The target was large ribosomal subunit protein bL17 from Dictyoglomus thermophilum.

Target sequence: MRHRKAYRKLSKPTPQRKALLKALLISLFKHGKIVTTLPRAKEVTRIAEKLLTIAKEDSVHHRRLVYAWLQDRELVRKVFVDIAPKYKDRNGGYTRILKLGMRRGDAAEQAVIELV

Starting nanobody (VHH), numbered sequentially along the chain: EVQLVESGGGVVQPGGSLRLSCAASGFTSDNYDSYWYRQAAGIERELIASIMRKGKTSYVKSVKGRFTISRDNSENTMYLQMNSLRAEDTGLYYCAKLVYLGDDDDDIEVNFPLYWGQGTLVTVSS

Predicted complex (target, then binder):
């Protein structure tokens, strides 16, 4: 009956997945580009694009929303002051996913995420 | 200084062939995975072929059997032989190299050299 315990993959807790997404977002905004799996890259880009849209208008409320994801006051400042202003004339498309294929044999497909 | 320079693009009729080259300079190691990407007008850049540092090749379905990626490590040059060319193969072709990241268990890579050429144009028209 060990296969019922194998269904633990299907019951992975939301807090653990959210912590991974936070780490990926922090790394993306700190470094401008990261390598991760393609499914993670797709999730991270959705959130990153929403955060950058929020960051186009700098307010206390918007900084708190972005802080909830990044949990680093200086990184939040970087997003609002240095990163988001580059996109003021753009509606979406702030990130790019570059597929890398199956780089590690039968491991999950890898991808680069980068801020455009 | 690290550079990748593509060459061999041009205009060709359907059914024709081209051989693209990607000359690398400033690299001191063959410890890279190498890639060919293409970008058609209005479409995001897409992976078409790869050759890993140990020589394993992979192709997307639309080019498999028609395109061959190869390399000559002694000349620090990678090639893409393109046969049986079709109109939909028209686009800007880029080579890229990514440092081999190893088989470690890191889930996120942040300090990875990724290098691009400037592209070579391939036009397939009748």
């Amino acid at each position: 009956m060990r296969h019922r315990k194998a269904y633990r993959k299907l019951s992975k807790p939301t807090p653990q997945r959210k912590a991974l997404l936070k780490a990926l977002l922090i790394s993306l905004f700190k470094h401008g580009k990261i390598v991760t799996t393609l499914p993670r890259a797709k999730e991270v880009t959705r959130i990153a694009e929403k955060l950058l849209t929020i960051a186009k208008e700098d307010s206390v409320h918007h900084r708190r929303l972005v802080y909830a994801w990044l949990q680093d006051r200086e990184l939040v400042r970087k997003v609002f002051v240095d990163i988001a202003p580059k996109y003021k004339d753009r509606n979406g498309g702030y990130t790019r996913i570059l597929k890398l294929g199956m780089r590690r044999g039968d491991a999950a497909e890898q991808a680069v995420i980068e801020l455009v | 200084e690290v550079q990748l320079v593509e060459s061999g693009g041009g205009v060709v009729q359907p059914g024709g062939s081209l051989r693209l080259s990607c000359a690398a300079s400033g690299f001191t190691s063959d410890n890279y995975d190498s890639y060919w990407y293409r970008q058609a007008a209005g479409i995001e850049r897409e992976l078409i072929a790869s050759i890993m540092r140990k020589g394993k090749t992979s192709y997307v379905k639309s080019v498999k059997g028609r395109f061959t990626i190869s390399r000559d490590n002694s000349e620090n040059t990678m090639y893409l032989q393109m046969n049986s060319l079709r109109a939909e193969d028209t686009g800007l072709y880029y080579c890229a190299k990514l440092v081999y990241l190893g088989d470690d268990d890191d889930d996120i890579e942040v300090n990875f050299p990724l290098y691009w050429g400037q592209g070579t144009l391939v036009t397939v028209s009748s």

All structures and effects on binding described here were computed, not measured.

## Step 1: Position 110

Threonine in place of Val110, in the binder's CDR3, was predicted to weaken binding. Valine had rested against the target's His31, and the variant could not be placed reliably on the target. Threonine is similar in shape but more polar, which may have made it a poorer fit in this design. The starting design remained the reference.

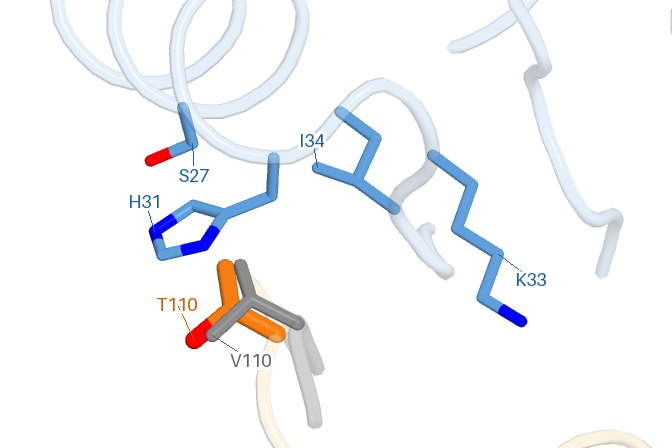
Threonine (orange) in place of Val110 (gray), with target residues Ser27, His31, Lys33 and Ile34 (blue). These views use one predicted model apiece and draw its polar contacts as dashes; some don't hold up in repeat predictions, and the text doesn't count them.

## Step 2: Position 35

Aspartate in place of Tyr35, in CDR1, was expected to hurt badly and was dropped. The tyrosine had lain against Leu100 on a target strand, and no dependable binding pose emerged without it. A short, charged side chain is probably a poor partner for that leucine.

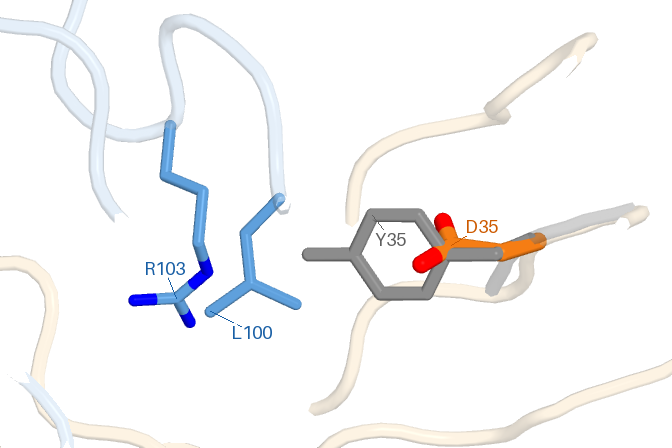
Aspartate in place of Tyr35, overlaid on the reference pose near target Leu100 and Arg103.

## Step 3: Position 109

Isoleucine in place of Glu109, in CDR3, came out ahead in the prediction and entered the reference. Both residues touched the target's Val35 and hydrogen-bonded to it backbone to backbone. A nonpolar, β-branched side chain plausibly suited both that valine and the strand-like pairing. The gain came even though the binder's Asp107 lost its packing against target Arg40.

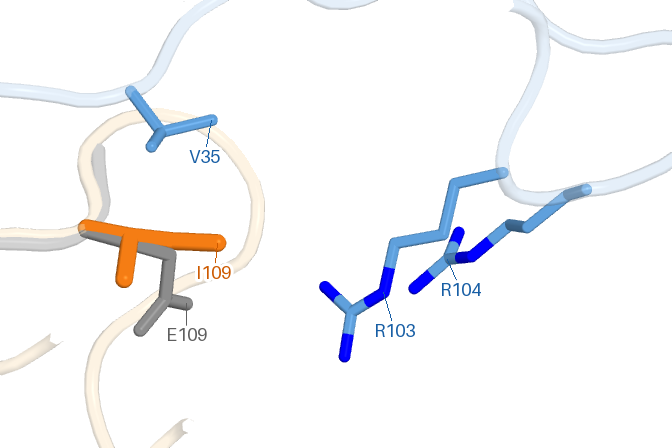
Isoleucine in place of Glu109, with target Val35, Arg103 and Arg104.

## Step 4: Position 106

Glutamine in place of Asp106, in CDR3, was predicted to strengthen binding and was kept. Aspartate had leaned on the target's Arg104 and formed a salt bridge with it, whereas glutamine made no lasting contact. However, the binder's Asp104 gained a backbone hydrogen bond with target Arg103, so the loop may have settled into a better position.

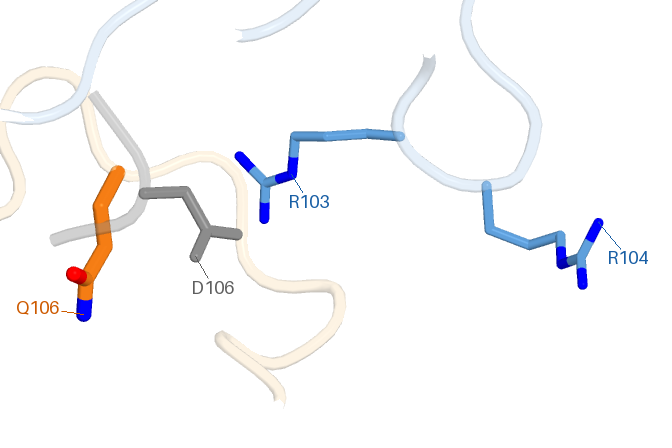
Glutamine in place of Asp106, with target Arg103 and Arg104.

## Step 5: Positions 35 and 105

Arginine in place of Tyr35, together with serine in place of Asp105, came out far behind in the prediction, and neither was kept. The variant had no trustworthy pose. Tyr35 had covered the target's Leu100 while Asp105 had no regular partner, making the loss of tyrosine the likelier cause, in line with step 2.

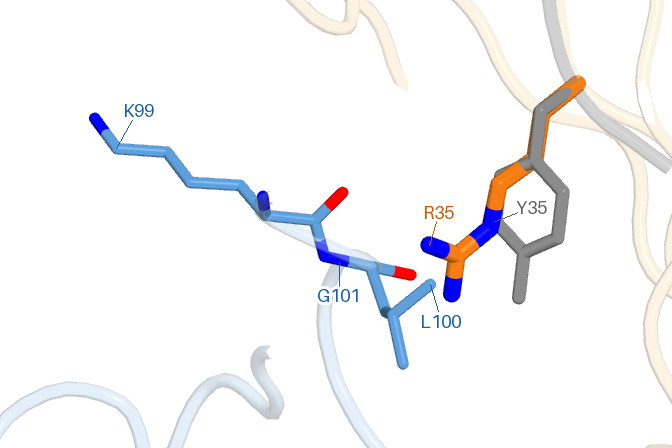
Arginine in place of Tyr35, overlaid on the reference pose near target Lys99, Leu100 and Gly101.

## Step 6: Position 112

Leucine in place of Phe112, in CDR3, was predicted to be very damaging and was discarded. The ring had nestled against the target's Lys33, Ile34, Val35 and Val112, all on strands, and with leucine the binder's placement became uncertain. Hydrophobicity alone was apparently insufficient without the ring's size and flat shape.

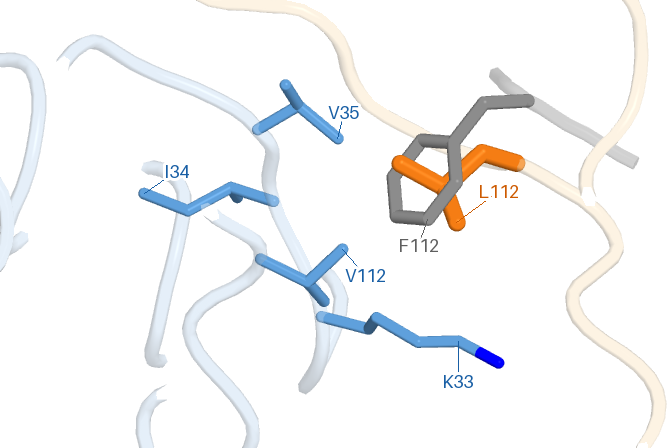
Leucine in place of Phe112, with target Lys33, Ile34, Val35 and Val112.

## Step 7: Position 56

Tyrosine in place of Lys56, in CDR2, was expected to help and was carried forward. Lysine had only grazed the target's Arg104, but tyrosine lay along the target loop of Met102, Arg103, Arg104 and Gly105. The ring probably buried more surface, and removing a positive charge beside the arginines may also have contributed.

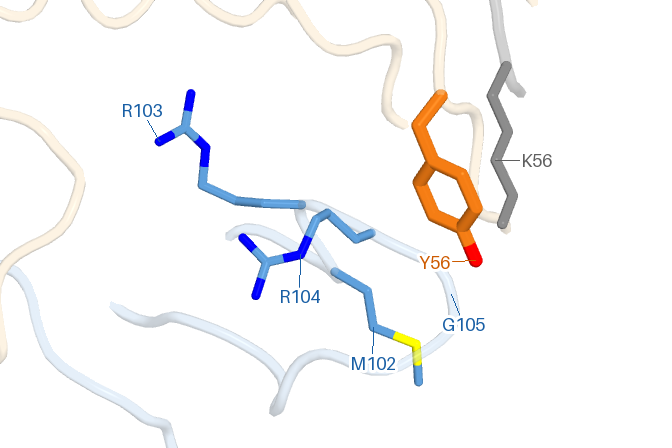
Tyrosine in place of Lys56, with the target loop from Met102 to Gly105.

## Step 8: Positions 107 and 110

Glutamate in place of Asp107, with threonine in place of Val110, was predicted to be tolerated, without a clear gain, so the reference stood. Glutamate retained the backbone hydrogen bond with target Thr36 and the salt bridge with Arg40, while threonine still met target His31. Since threonine alone had fallen behind in step 1, its cost seemed to depend on the rest of the binder.

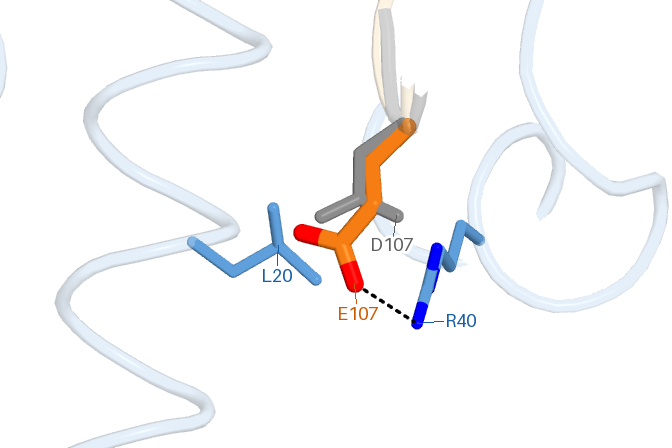
Glutamate in place of Asp107, with target Leu20 and Arg40.

## Step 9: Positions 56 and 112

Tryptophan in place of both Tyr56 and Phe112 was predicted to weaken binding greatly, and the pair was rejected. Trp56 still reached the target's Arg104 and Gly105 but lost Met102 and Arg103. Trp112 gave up phenylalanine's close fit and merely brushed target Lys33 and Arg103. The larger rings may have fitted poorly at both sites, though their effects could not be separated.

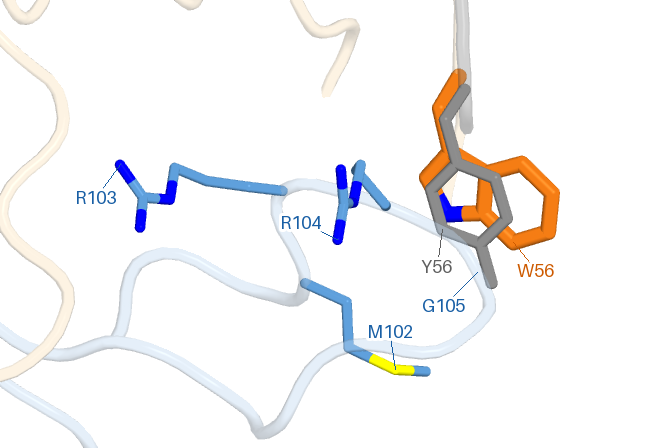
Tryptophan in place of Tyr56, with the target loop from Met102 to Gly105.

## Step 10: Positions 54 and 113

Serine in place of Lys54 in CDR2 and glutamate in place of Pro113 in CDR3 were together predicted to be advantageous, and both joined the reference. Position 54 had no stable contact before or after, and Glu113 added only a glancing touch on target Lys33, so the contacts explained little. Both mutations made the binder's net charge more negative, which may suit this basic surface, but neither was tested alone.

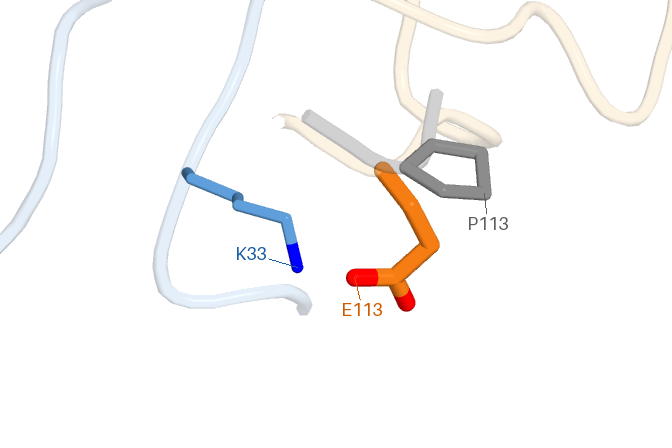
Glutamate in place of Pro113, with target Lys33.

## Step 11: Positions 104 and 110

Serine in place of Asp104, combined with aspartate in place of Val110, was expected to hurt severely, leaving the reference unchanged. Asp104 had held the target's Arg103 through a salt bridge and a backbone hydrogen bond, and Val110 had sat against target His31. No convincing pose was found for the variant. The lost salt bridge, the new charge at a packing position, or both could have been responsible.

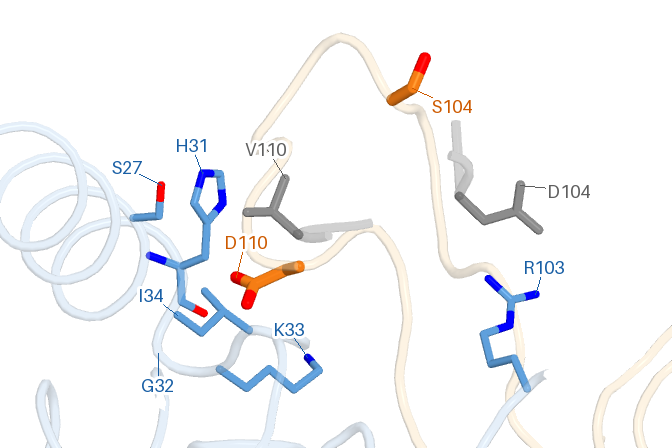
Serine in place of Asp104 and aspartate in place of Val110, overlaid on the reference pose near target residues including His31 and Arg103.

## Step 12: Positions 58 and 107

With valine in place of Ser58 in CDR2 and glutamate in place of Asp107, the design came out about level in the prediction and was not adopted. Valine made fuller contact with target Met102 than serine had, and the binder's Ser50 gained a hydrogen bond to the backbone of target Leu100. Glu107 kept the backbone bond with target Thr36 but lacked the salt bridge to Arg40. These changes may have cancelled out, or each may have mattered little.

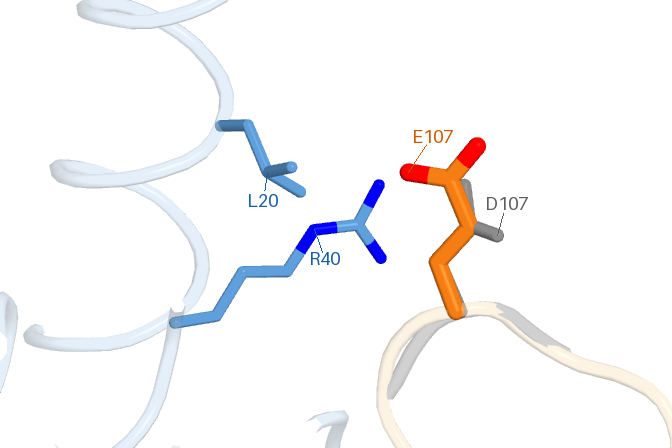
Glutamate in place of Asp107, shown beside target Leu20 and Arg40.

## Step 13: Position 112

Alanine in place of Phe112 was predicted to weaken binding sharply and was set aside. The ring's packing against target Lys33, Ile34, Val35 and Val112 gave way to a backbone hydrogen bond with Lys33. The binder's Glu113 gained a salt bridge to that lysine, while its Asp104 lost the backbone bond with target Arg103. The new polar contacts apparently could not make up for the ring.

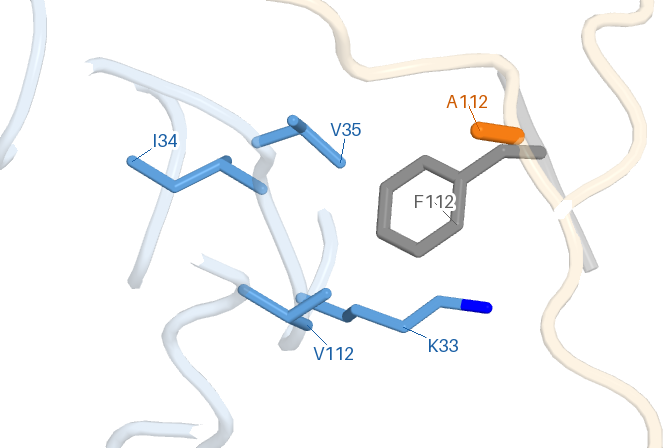
Alanine in place of Phe112, with target Lys33, Ile34, Val35 and Val112.

## Step 14: Positions 35 and 107

Aspartate in place of Tyr35, with tyrosine in place of Asp107, came out behind in the prediction and was not retained. Asp35 traded contact with target Leu100 for a salt bridge to Arg103. Tyr107 lost the bridge to target Arg40 but kept the Thr36 backbone bond and lay against Leu20 and Ala23. The binder's Glu113 also gained a salt bridge to target Lys33.

Elsewhere, the binder's Tyr37 and Tyr56 lost their hydrogen bonds to the target backbone at Lys99 and Gly105, and its Leu47 no longer touched Lys99. This suggested a looser hold around target Leu100 without Tyr35. The setback was smaller than in step 2, but the reference had changed too, so Tyr107 could not be credited.

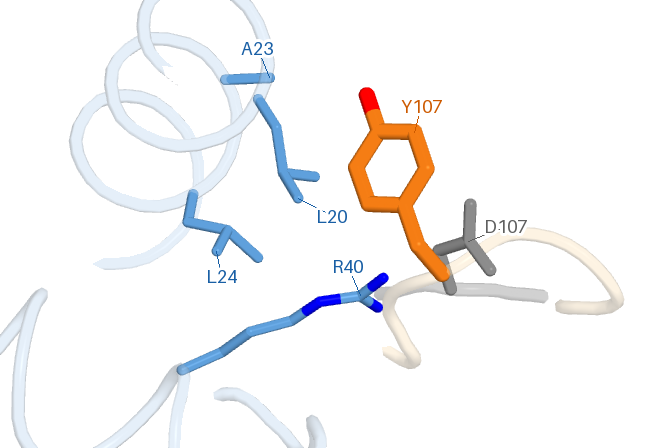
Tyrosine in place of Asp107, with target Leu20, Ala23, Leu24 and Arg40.

## Step 15: Position 108

Valine in place of Ile108, in CDR3, was predicted to leave binding about the same, and isoleucine stayed. The shorter side chain still contacted the target's Leu24 and Ile34 but no longer reached Ala23, suggesting that this contact contributed little.

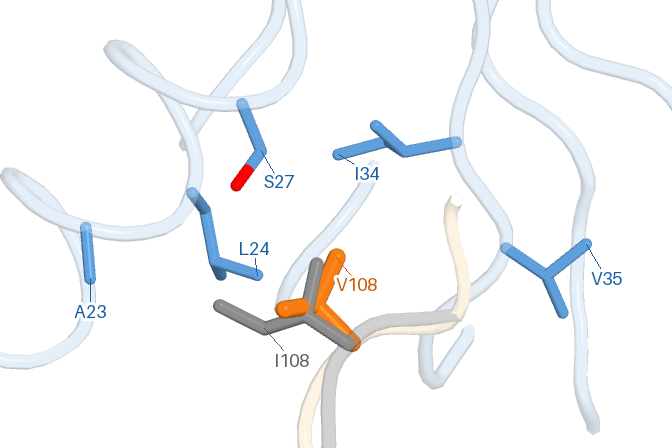
Valine in place of Ile108, with target residues including Ala23, Leu24 and Ile34.

## What the predictions favored

The best design was the reference from step 10, which came out far ahead of the start in the prediction and had a confidently modelled interface. It carried serine in place of Lys54, tyrosine in place of Lys56, glutamine in place of Asp106, isoleucine in place of Glu109 and glutamate in place of Pro113.

Final sequence: EVQLVESGGGVVQPGGSLRLSCAASGFTSDNYDSYWYRQAAGIERELIASIMRSGYTSYVKSVKGRFTISRDNSENTMYLQMNSLRAEDTGLYYCAKLVYLGDDDQDIIVNFELYWGQGTLVTVSS

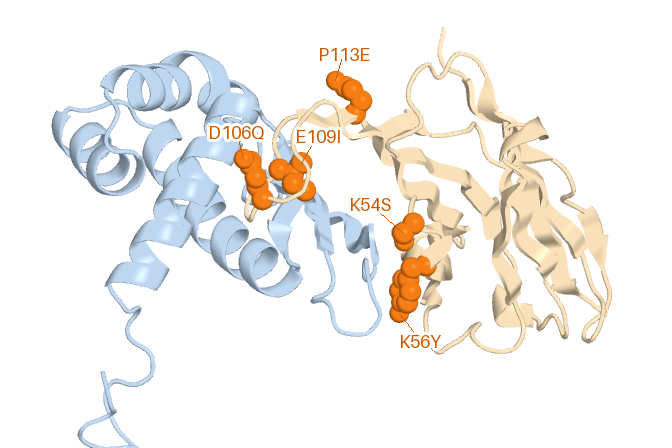
The final complex, with the target pale blue, the binder pale orange and side chains that differ from the start as orange spheres.

The predictions favored aromatic anchors on the binder: Phe112 against the target strands around Ile34 and Val35, Tyr35 against target Leu100, and Tyr56 along the target loop from Met102 to Gly105. They also favored branched, nonpolar side chains in CDR3, with isoleucine or valine at 108, isoleucine at 109 and valine at 110, where threonine was tolerated in only one setting.

Acidic binder residues complemented the target's arginines, with Asp33 and Asp104 at Arg103 and Asp107 at Arg40, although none was mutated alone. Not every salt bridge was worth keeping, since glutamine was preferred to aspartate at binder position 106.

The predictions argued against a smaller side chain at binder position 112 or a charged one at 35. Tryptophan at 56 and 112, and serine at 104 with aspartate at 110, were also disfavored, though only tested as pairs.